An antibody Fv against the strands of Xanthomonas filamentous hemagglutinin

A leucine near the end of the target sequence lies where two heavy-chain loops of the starting antibody meet, surrounded by their aromatic side chains. It belongs to filamentous hemagglutinin from Xanthomonas, represented here by what may be a single domain.

The target sequence is: MPTARFVQGVIAGADVGITAGNLLNQGRISGTGAVSLEARNDLLNQGQIQGRDVALVAGNNLVSEASM

The starting Fv is: VH: EVQLVESGPALVKPTQTLTLTCSFSGFSLSTSNIHVSWIRQPPGKALEWLALILNGGGWYYITYSSSLKTRLTISKDTSKSQVVLTMTNMDPVDTATYYCARVRWTGRMSDSPLELWGRGTLVTVSS VL: QPVLTQPPSASGTPGQRVTISCSGSSSNIGRKYVSWYQQVPGTAPKLLIYGNSNRPSGVPDRFSGSKSATSASLAISGLQSEDEADYYCAAWDNSLTNTLVFGGGTKLTVL

A model of the two together, with the target as the first chain:
Amino acid sequence: MPTARFVQGVIAGADVGITAGNLLNQGRISGTGAVSLEARNDLLNQGQIQGRDVALVAGNNLVSEASM
Amino acid sequence: EVQLVESGPALVKPTQTLTLTCSFSGFSLSTSNIHVSWIRQPPGKALEWLALILNGGGWYYITYSSSLKTRLTISKDTSKSQVVLTMTNMDPVDTATYYCARVRWTGRMSDSPLELWGRGTLVTVSS
Amino acid sequence: QPVLTQPPSASGTPGQRVTISCSGSSSNIGRKYVSWYQQVPGTAPKLLIYGNSNRPSGVPDRFSGSKSATSASLAISGLQSEDEADYYCAAWDNSLTNTLVFGGGTKLTVL
């Protein structure tokens, strides 16, 4: 069963890794280094993602409505 | 006029690594997002998709052909406004015209067509 | 099998309407958008249809695309001699990993 991850606030760190079945970002995900977001199915970004190296992975669809 | 140009060797020996470069001309590359796919076509045969890189100006997404993924690497060189494909362990069956194409990013990967193709470069693999 | 199936050939006479089918599965056409490419022999492919039915700028409205269930169709009305080319459908497929797949191509002859 895929799990879902919904980010509405702030996730910050040096390196940030998030893995989920489906990933929805409406908040801010910020790393001073690497940011890696991996969705087994859908990755939907409606918020901000910042980092020196930002890698996205989606097993079905990647949707970006705003600047990442 | 916007153009993509593939460059690389015309002749490669079996077992060697092929390196192909996709360069862009006819528009400003300094701030443009670069979304590129590589496709090949053996003489007289169908199109075969190889790899894709989406670059959203602060993030990237990369995917490869399932059957060829262990031999392929796609990367970008932002300083040169180029996308590079490498393919290891070349074999005569890999003889094909290799195309790079610009991907139209619609905001959704599942609807990301290949909107502009280079004219292709023929790579012959022979001893 | 994730491969999209097209008839290997099609034909028509000038002025007729011709359709080219593309059969897939739920892992591709059933859930993903279809694009179509035209390749005149000796040249690079050119985008003809995207998003199942959208035409990019410069593509005449006599080209149209549609999709039903796991199949897609390209229609060419008012067939012209310059339409003689190979036509490929394509769609994303996630049966294994997320990859783009092409159909085998259809050679259209204008008689």
């Amino acid at each position: 069963m895929p799990t879902a991850r919904f980010v509405q606030g702030v996730i910050a760190g040096a390196d940030v890794g998030i893995t989920a079945g489906n990933l929805l970002n409406q908040g801010r995900i910020s790393g001073t280094g690497a940011v890696s977001l991996e969705a087994r199915n859908d990755l939907l970004n409606q918020g901000q993602i910042q980092g020196r190296d930002v890698a996205l992975v989606a097993g079905n669809n990647l949707v970006s409505e705003a600047s990442m | 006029e916007v153009q993509l140009v593939e460059s690389g060797p015309a002749l490669v020996k079996p077992t060697q690594t092929l390196t192909l470069t996709c360069s862009f001309s006819g528009f400003s590359l300094s701030t443009s997002n670069i979304h590129v796919s590589w496709i090949r076509q053996p003489p007289g045969k169908a199109l075969e998709w190889l790899a894709l890189i989406l670059n959203g100006g602060g993030w990237y997404y990369i995917t490869y052909s399932s059957s060829l993924k262990t031999r392929l690497t796609i990367s970008k060189d932002t300083s040169k406004s180029q996308v590079v494909l490498t393919m290891t362990n070349m074999d005569p069956v890999d003889t094909a015209t290799y195309y790079c194409a610009r991907v139209r990013w619609t905001g959704r990967m599942s609807d990301s067509p290949l909107e502009l193709w280079g004219r292709g470069t023929l790579v012959t693999v022979s001893s | 099998q994730p491969v999209l199936t097209q008839p290997p050939s099609a034909s028509g006479t000038p002025g007729q309407r011709v359709t080219i089918s593309c059969s897939g599965s739920s892992s591709n056409i059933g859930r993903k958008y279809v694009s179509w490419y035209q390749q005149v022999p000796g040249t690079a492919p050119k985008l003809l249809i995207y998003g199942n039915s959208n035409r990019p700028s410069g593509v005449p409205d006599r080209f149209s695309g549609s999709k039903s269930a796991t199949s897609a169709s390209l229609a060419i009305s008012g067939l012209q001699s310059e339409d003689e080319a190979d036509y490929y459908c394509a769609a994303w497929d996630n049966s294994l990993t997320n990859t783009l797949v092409f159909g085998g191509g259809t050679k259209l002859t204008v008689l």

Binder residues carry the prefix H: or L: for the heavy or light chain, and target residues have none. Numbering runs sequentially along each chain and follows no antibody scheme. All structures and outcomes come from structure prediction, so real binding may differ.

The leucine, Leu62, sits in a strand spanning Asn61 to Ser64, which a turn at Gly59 and Asn60 links to a strand spanning Asp53 to Ala58. CDR-H2 pairs with the backbone of the earlier strand, CDR-H3 pairs with the later one, and the light chain meets the turn. Each step alters the baseline, the best design so far, and is compared with it.

The first step combines H:R108G with L:K32R and is predicted to weaken binding greatly. In the baseline, H:Arg108 of CDR-H3 rests against Val63, and L:Lys32 of CDR-L1 hydrogen-bonds to Asn60. The variant cannot be placed reliably, so its contacts are unknown. Glycine removes the side chain that covers Val63, but either change could be responsible.

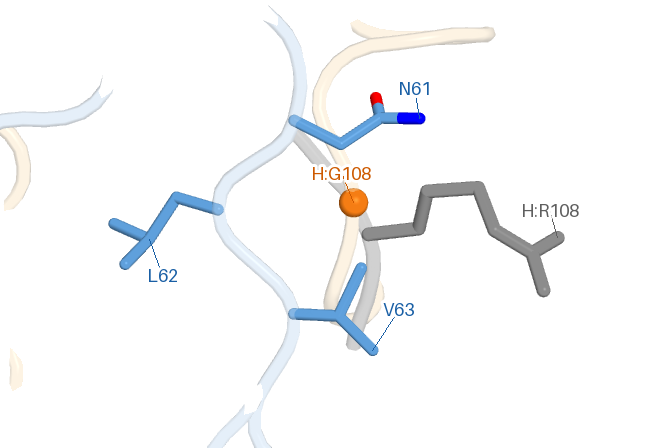
H:R108G near Asn61, Leu62 and Val63, with the old side chain in gray, the new in orange and target residues in blue. Throughout, dashed lines are the polar contacts of just the one model drawn; the text goes by what most predictions agree on, which may be fewer bonds.

With H:G58W, H:G107Y and H:S110Q, predicted binding is weaker. H:Gly58 only grazes Val54, H:Gly107 pairs with the backbone of Ser64, and H:Ser110 hydrogen-bonds to Asn61. No dependable complex emerges, and the larger side chains may crowd the close approach that strand pairing needs.

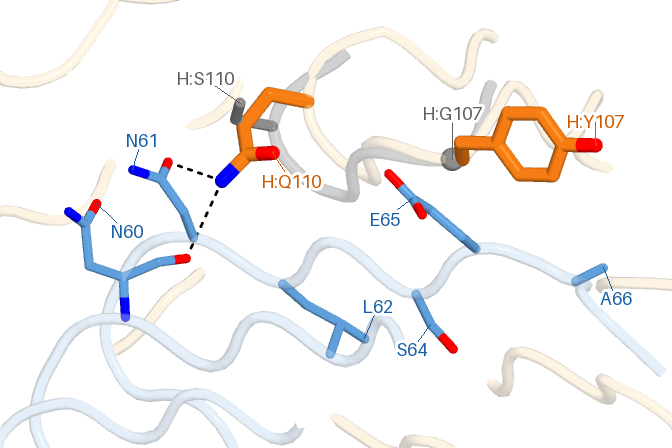
H:G107Y and H:S110Q beside Asn61, Leu62 and Ser64.

The pair H:Y60F and H:G107V comes out far behind in the prediction. H:Tyr60 bonds to the backbone of Val54 and Leu56, lies along Asp53 to Ala55, and hydrogen-bonds to Asp53. Phenylalanine lacks the hydroxyl, while valine adds a branch beside the Ser64 pairing. Without a trustworthy structure, the two effects cannot be separated.

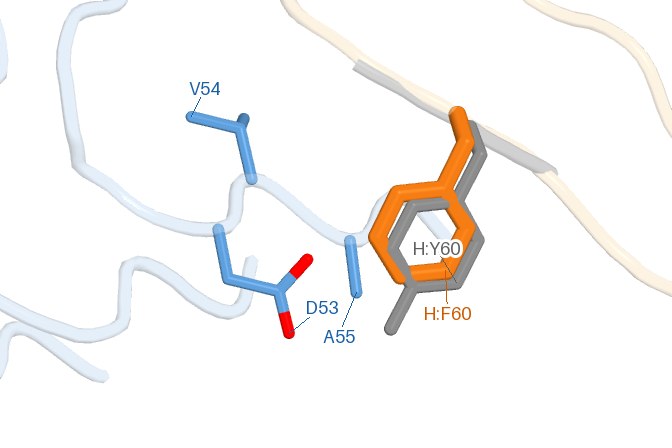
H:Y60F beside Asp53, Val54 and Ala55.

Next, H:L54Y with H:Y60R is predicted to be deleterious. H:Leu54 in CDR-H2 makes only glancing contact with Leu62. Arginine at H:60 could in principle pair with Asp53, but the variant's placement is too uncertain to show such a salt bridge or explain the loss.

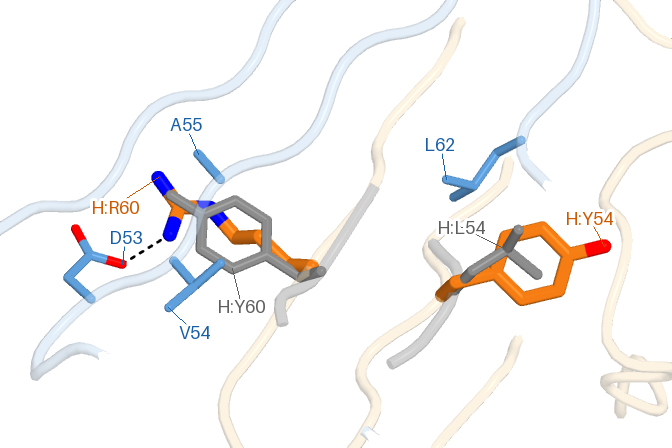
H:Y60R and H:L54Y with Asp53, Val54, Ala55 and Leu62.

On its own, H:Y60H is predicted to be about neutral, and it is not kept. Histidine preserves the backbone bonds to Val54 and Leu56 and the contact with Ala55. It gives up Asp53 and trades packing against Val54 for a hydrogen bond to that residue's backbone. The Asp53 contact therefore appears dispensable.

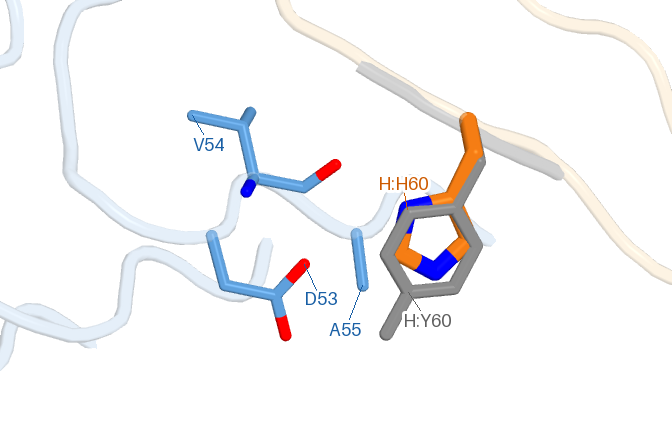
H:Y60H next to Asp53, Val54 and Ala55.

Together, H:G58K, H:M109I and H:P113T leave predicted binding much the same, so the baseline stands. H:Lys58 gains a backbone bond with Val54. H:Ile109 retains methionine's backbone bonds to Asn61 and Leu62 and adds packing against both, while H:113 has no consistent contact before or after. Elsewhere, H:Trp59 loses Leu62 and H:Tyr60 loses Asp53, so gains and losses may cancel.

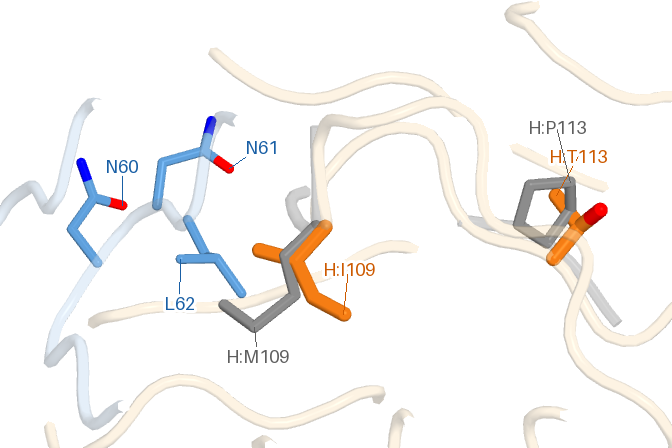
H:M109I and H:P113T shown with Asn60, Asn61 and Leu62.

The set H:L54F, H:G58T and L:N98D is strongly disfavored by the calculation. L:Asn98 of CDR-L3 touches Gly59 and hydrogen-bonds to the backbone of Asn60. An aspartate side chain is charged and cannot donate a hydrogen bond, which may suit the turn poorly. No reliable model confirms this, and the heavy-chain changes may contribute.

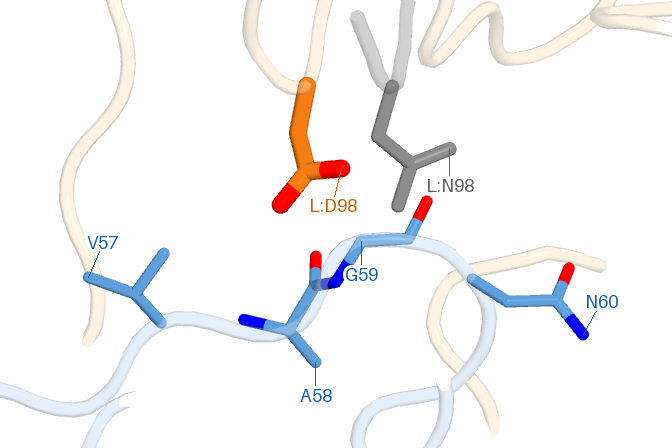
L:N98D near Val57, Ala58, Gly59 and Asn60.

Predicted binding is much weaker with H:G58P, H:Y61W and H:G107L. H:Tyr61 lies against Val57, Ala58 and Leu62 and hydrogen-bonds to the Ala58 backbone. The new contacts are unresolved, and each change has a plausible cost: proline constrains the loop, tryptophan enlarges a closely fitted ring, and leucine adds bulk near Ser64.

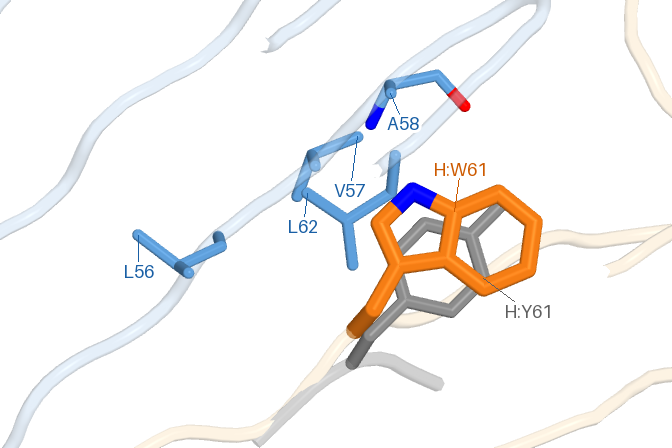
H:Y61W among Leu56, Val57, Ala58 and Leu62.

The combination H:Y61F, H:R108K and H:S110D is predicted to strengthen binding and becomes the baseline. H:Phe61 loses the hydrogen bond to Ala58 but adds Leu56 to its nonpolar contacts. H:Lys108 covers Val63 as arginine does, and H:Asp110 keeps the bonds to Asn61 while also packing against it. H:Tyr60 lets go of Asp53. A better match to the hydrophobic patch and a closer fit at Asn61 are both possible causes, though neither is isolated.

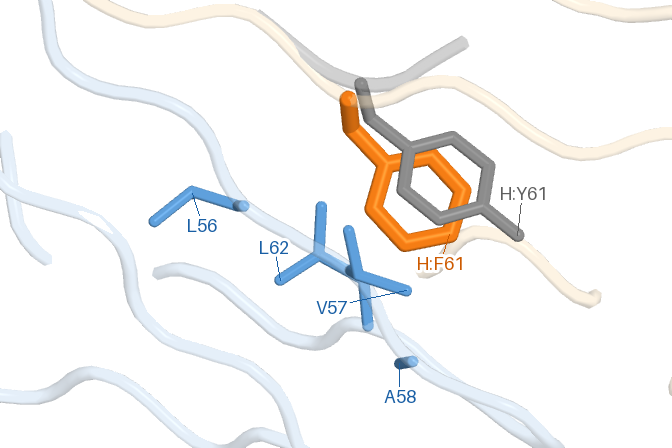
H:Y61F among Leu56, Val57, Ala58 and Leu62.

From this design, H:F61D with L:K32R falls far behind in the prediction, leaving no credible complex. Aspartate would put a charge where the phenyl ring meets Leu56, Val57, Ala58 and Leu62, a likely penalty. However, L:K32R alters a partner of Asn60 and also features in the first step, so it may share the cost.

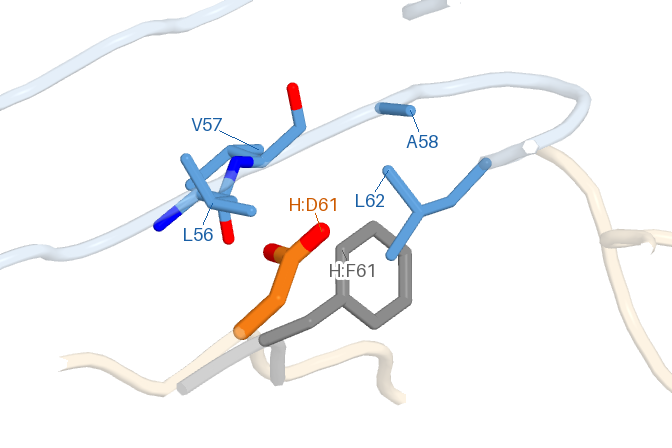
H:F61D, overlaid on the earlier design's pose, with Leu56, Val57, Ala58 and Leu62.

The single change L:N98Y is predicted to be highly deleterious. In the current baseline, L:Asn98 fits against Gly59 and Asn60 and bonds to the backbone of each. The variant has no well-defined position, but the loss belongs to this change, and it suggests that a bulky ring cannot replace the compact amide at the turn.

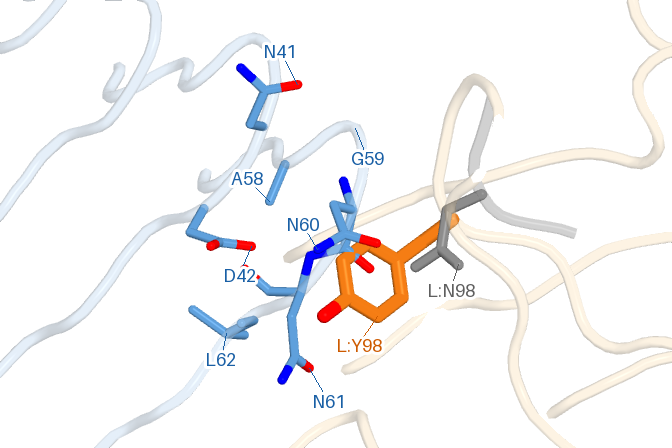
L:N98Y, superimposed on the earlier design's pose, near Ala58, Gly59, Asn60 and Asn61.

Introducing H:G107L and H:D110H is predicted to weaken binding sharply. The original residues hold opposite ends of the later strand, at Ser64 and Asn61, and where their replacements sit is uncertain. Every variant lacking H:Gly107 fares poorly, which hints at a need for glycine, although other changes always accompany its loss.

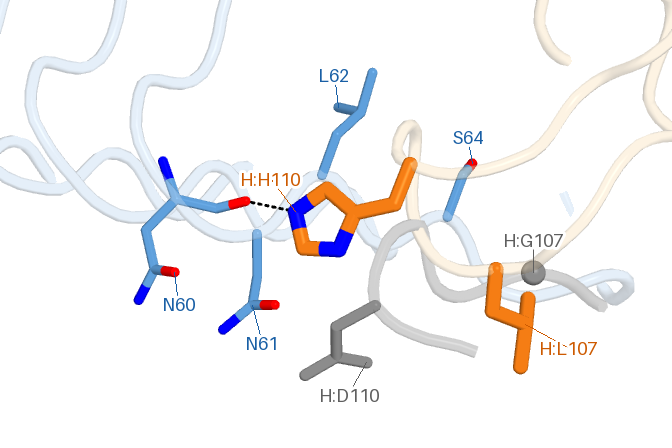
H:G107L and H:D110H along Asn60, Asn61, Leu62 and Ser64.

Made alone, H:F61L is heavily disfavored by the calculation. Leucine is still hydrophobic, yet the model no longer settles on a binding arrangement. Hydrophobicity thus seems insufficient, and the broad, flat phenyl ring may be needed to reach from Leu56, Val57 and Ala58 across to Leu62.

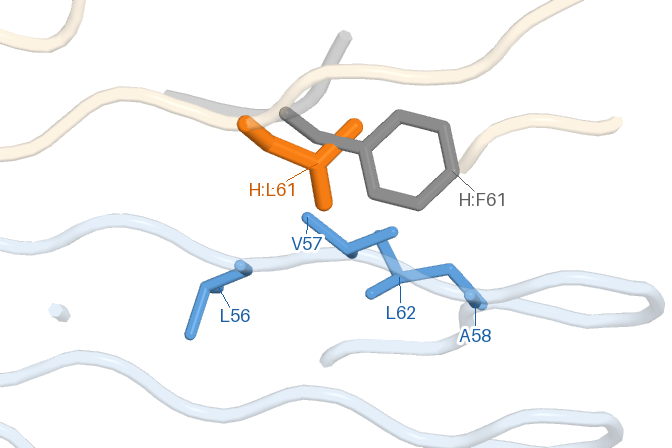
H:F61L beside Leu56, Val57, Ala58 and Leu62.

With H:L54I, H:M109R and H:D110E, predicted binding is far weaker. H:Met109 and H:Asp110 tie CDR-H3 to Asn61 and Leu62. Arginine brings charge near the leucine, and glutamate lengthens the reach of the carboxylate. Either could disturb the pairing, but no firm structure tests this or excludes a role for H:Ile54.

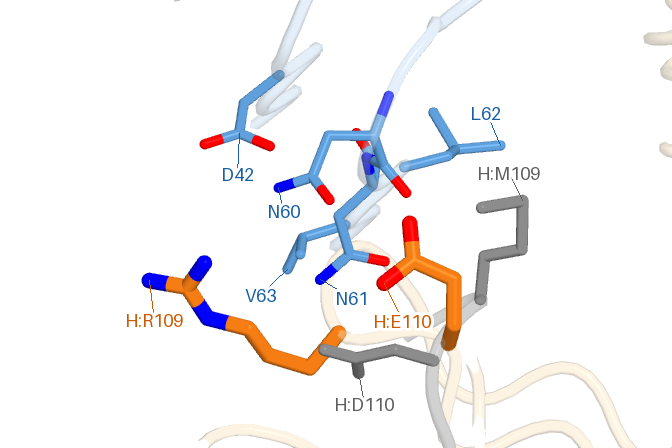
H:M109R and H:D110E, laid over the earlier design's pose, near Asn60, Asn61, Leu62 and Val63.

A step comprising H:Y60G, H:F61Y and H:D110S comes out far behind in the prediction. The latter two changes restore starting residues, while glycine removes the ring lying against Val54 and Ala55. The variant's contacts cannot be read with confidence. Glycine may loosen the paired strand, and the reversions may undo the earlier gain.

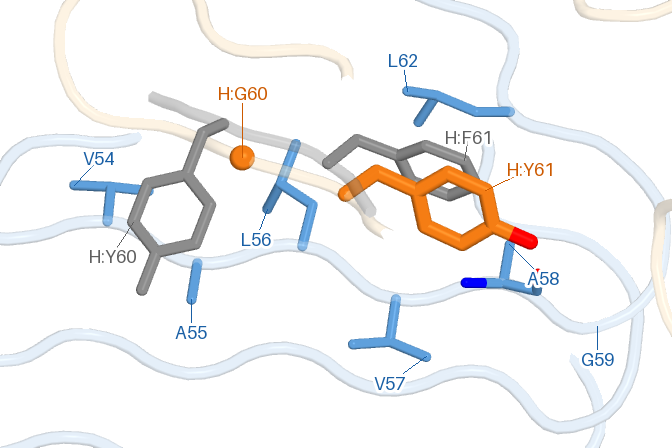
H:F61Y and H:Y60G, overlaid on the earlier design's pose, with Val54 to Gly59 and Leu62.

By itself, H:G58V is predicted to be beneficial, and it is carried forward. Where glycine only brushes Val54, valine forms a backbone hydrogen bond with it, although H:Trp59 loses contact with Leu62. Valine's preference for extended conformations may help lengthen the pairing. Lysine makes the same bond without a net gain, and the similarly branched threonine appears in a disfavored variant, but both come with other changes.

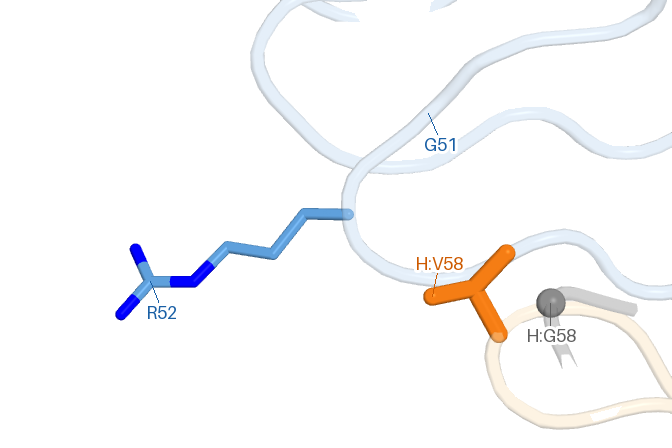
H:G58V shown with Gly51 and Arg52.

On this baseline, H:F61W is predicted to weaken binding greatly. Tryptophan still meets Leu56 and Leu62 but loses the contacts that phenylalanine makes with Val57 and Ala58. The larger indole apparently cannot seat itself in the same way. Together with the leucine result, this points to a narrow requirement for shape.

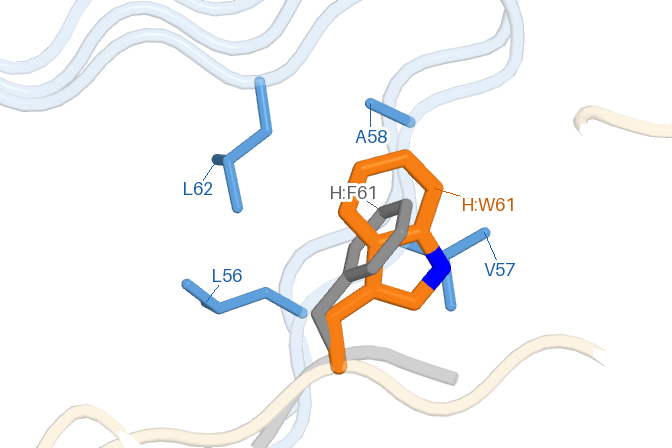
H:F61W beside Leu56, Val57, Ala58 and Leu62.

The pair H:Y60H and H:K108R comes out ahead in the prediction and is kept. Histidine maintains the backbone bonds to Val54 and Leu56 and the contact with Ala55, but no longer packs against Val54. Arginine takes over from lysine at Val63. These contacts do not explain the gain. Since H:Y60H is about neutral in the starting design, the benefit may come from arginine, the altered background or the combination.

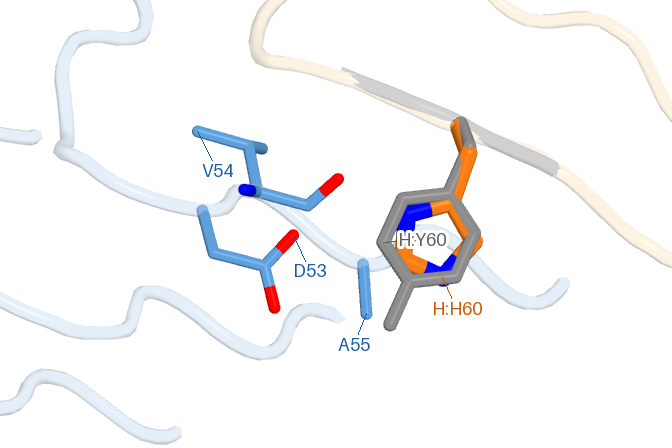
H:Y60H alongside Asp53, Val54 and Ala55.

The resulting design is the best overall, with a confidently modelled interface and much stronger predicted binding than the start. It carries H:G58V, H:Y60H, H:Y61F and H:S110D, with H:108 back at arginine.

Its sequence is: VH: EVQLVESGPALVKPTQTLTLTCSFSGFSLSTSNIHVSWIRQPPGKALEWLALILNGGVWHFITYSSSLKTRLTISKDTSKSQVVLTMTNMDPVDTATYYCARVRWTGRMDDSPLELWGRGTLVTVSS VL: QPVLTQPPSASGTPGQRVTISCSGSSSNIGRKYVSWYQQVPGTAPKLLIYGNSNRPSGVPDRFSGSKSATSASLAISGLQSEDEADYYCAAWDNSLTNTLVFGGGTKLTVL

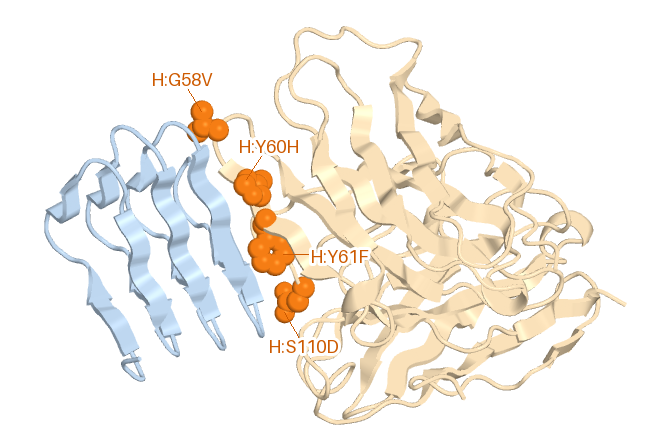
The final complex, with the target in pale blue, the binder in pale orange and side chains that differ from the start as orange spheres.

For this target, the predictions favor a binder that pairs with the backbone of both strands and covers their nonpolar side chains. In CDR-H2, valine is preferred to glycine at H:58, and histidine or tyrosine at H:60 maintains the pairing with no evident need to engage Asp53. H:Trp59, never varied, covers Val54, Leu56 and Met68. The clearest preference is for a phenyl ring at H:61, spanning Leu56, Val57, Ala58 and Leu62.

In CDR-H3, the favored arrangement has the unvaried H:Trp105 and a nonpolar H:109 against Leu62, glycine at H:107 opposite Ser64, a long arginine or lysine at H:108 over Val63, and a short polar residue at H:110, aspartate in the best design, bonded to Asn61. L:Lys32, L:Asn94 and L:Asn98 supply hydrogen bonds around Asn60 in the turn. The predictions argue most directly against leucine or tryptophan at H:61 and tyrosine at L:98. Less certainly, because the evidence comes from combined changes, they also discourage aspartate at H:61 or L:98, glycine at H:60 or H:108, bulk at H:107 and arginine at L:32.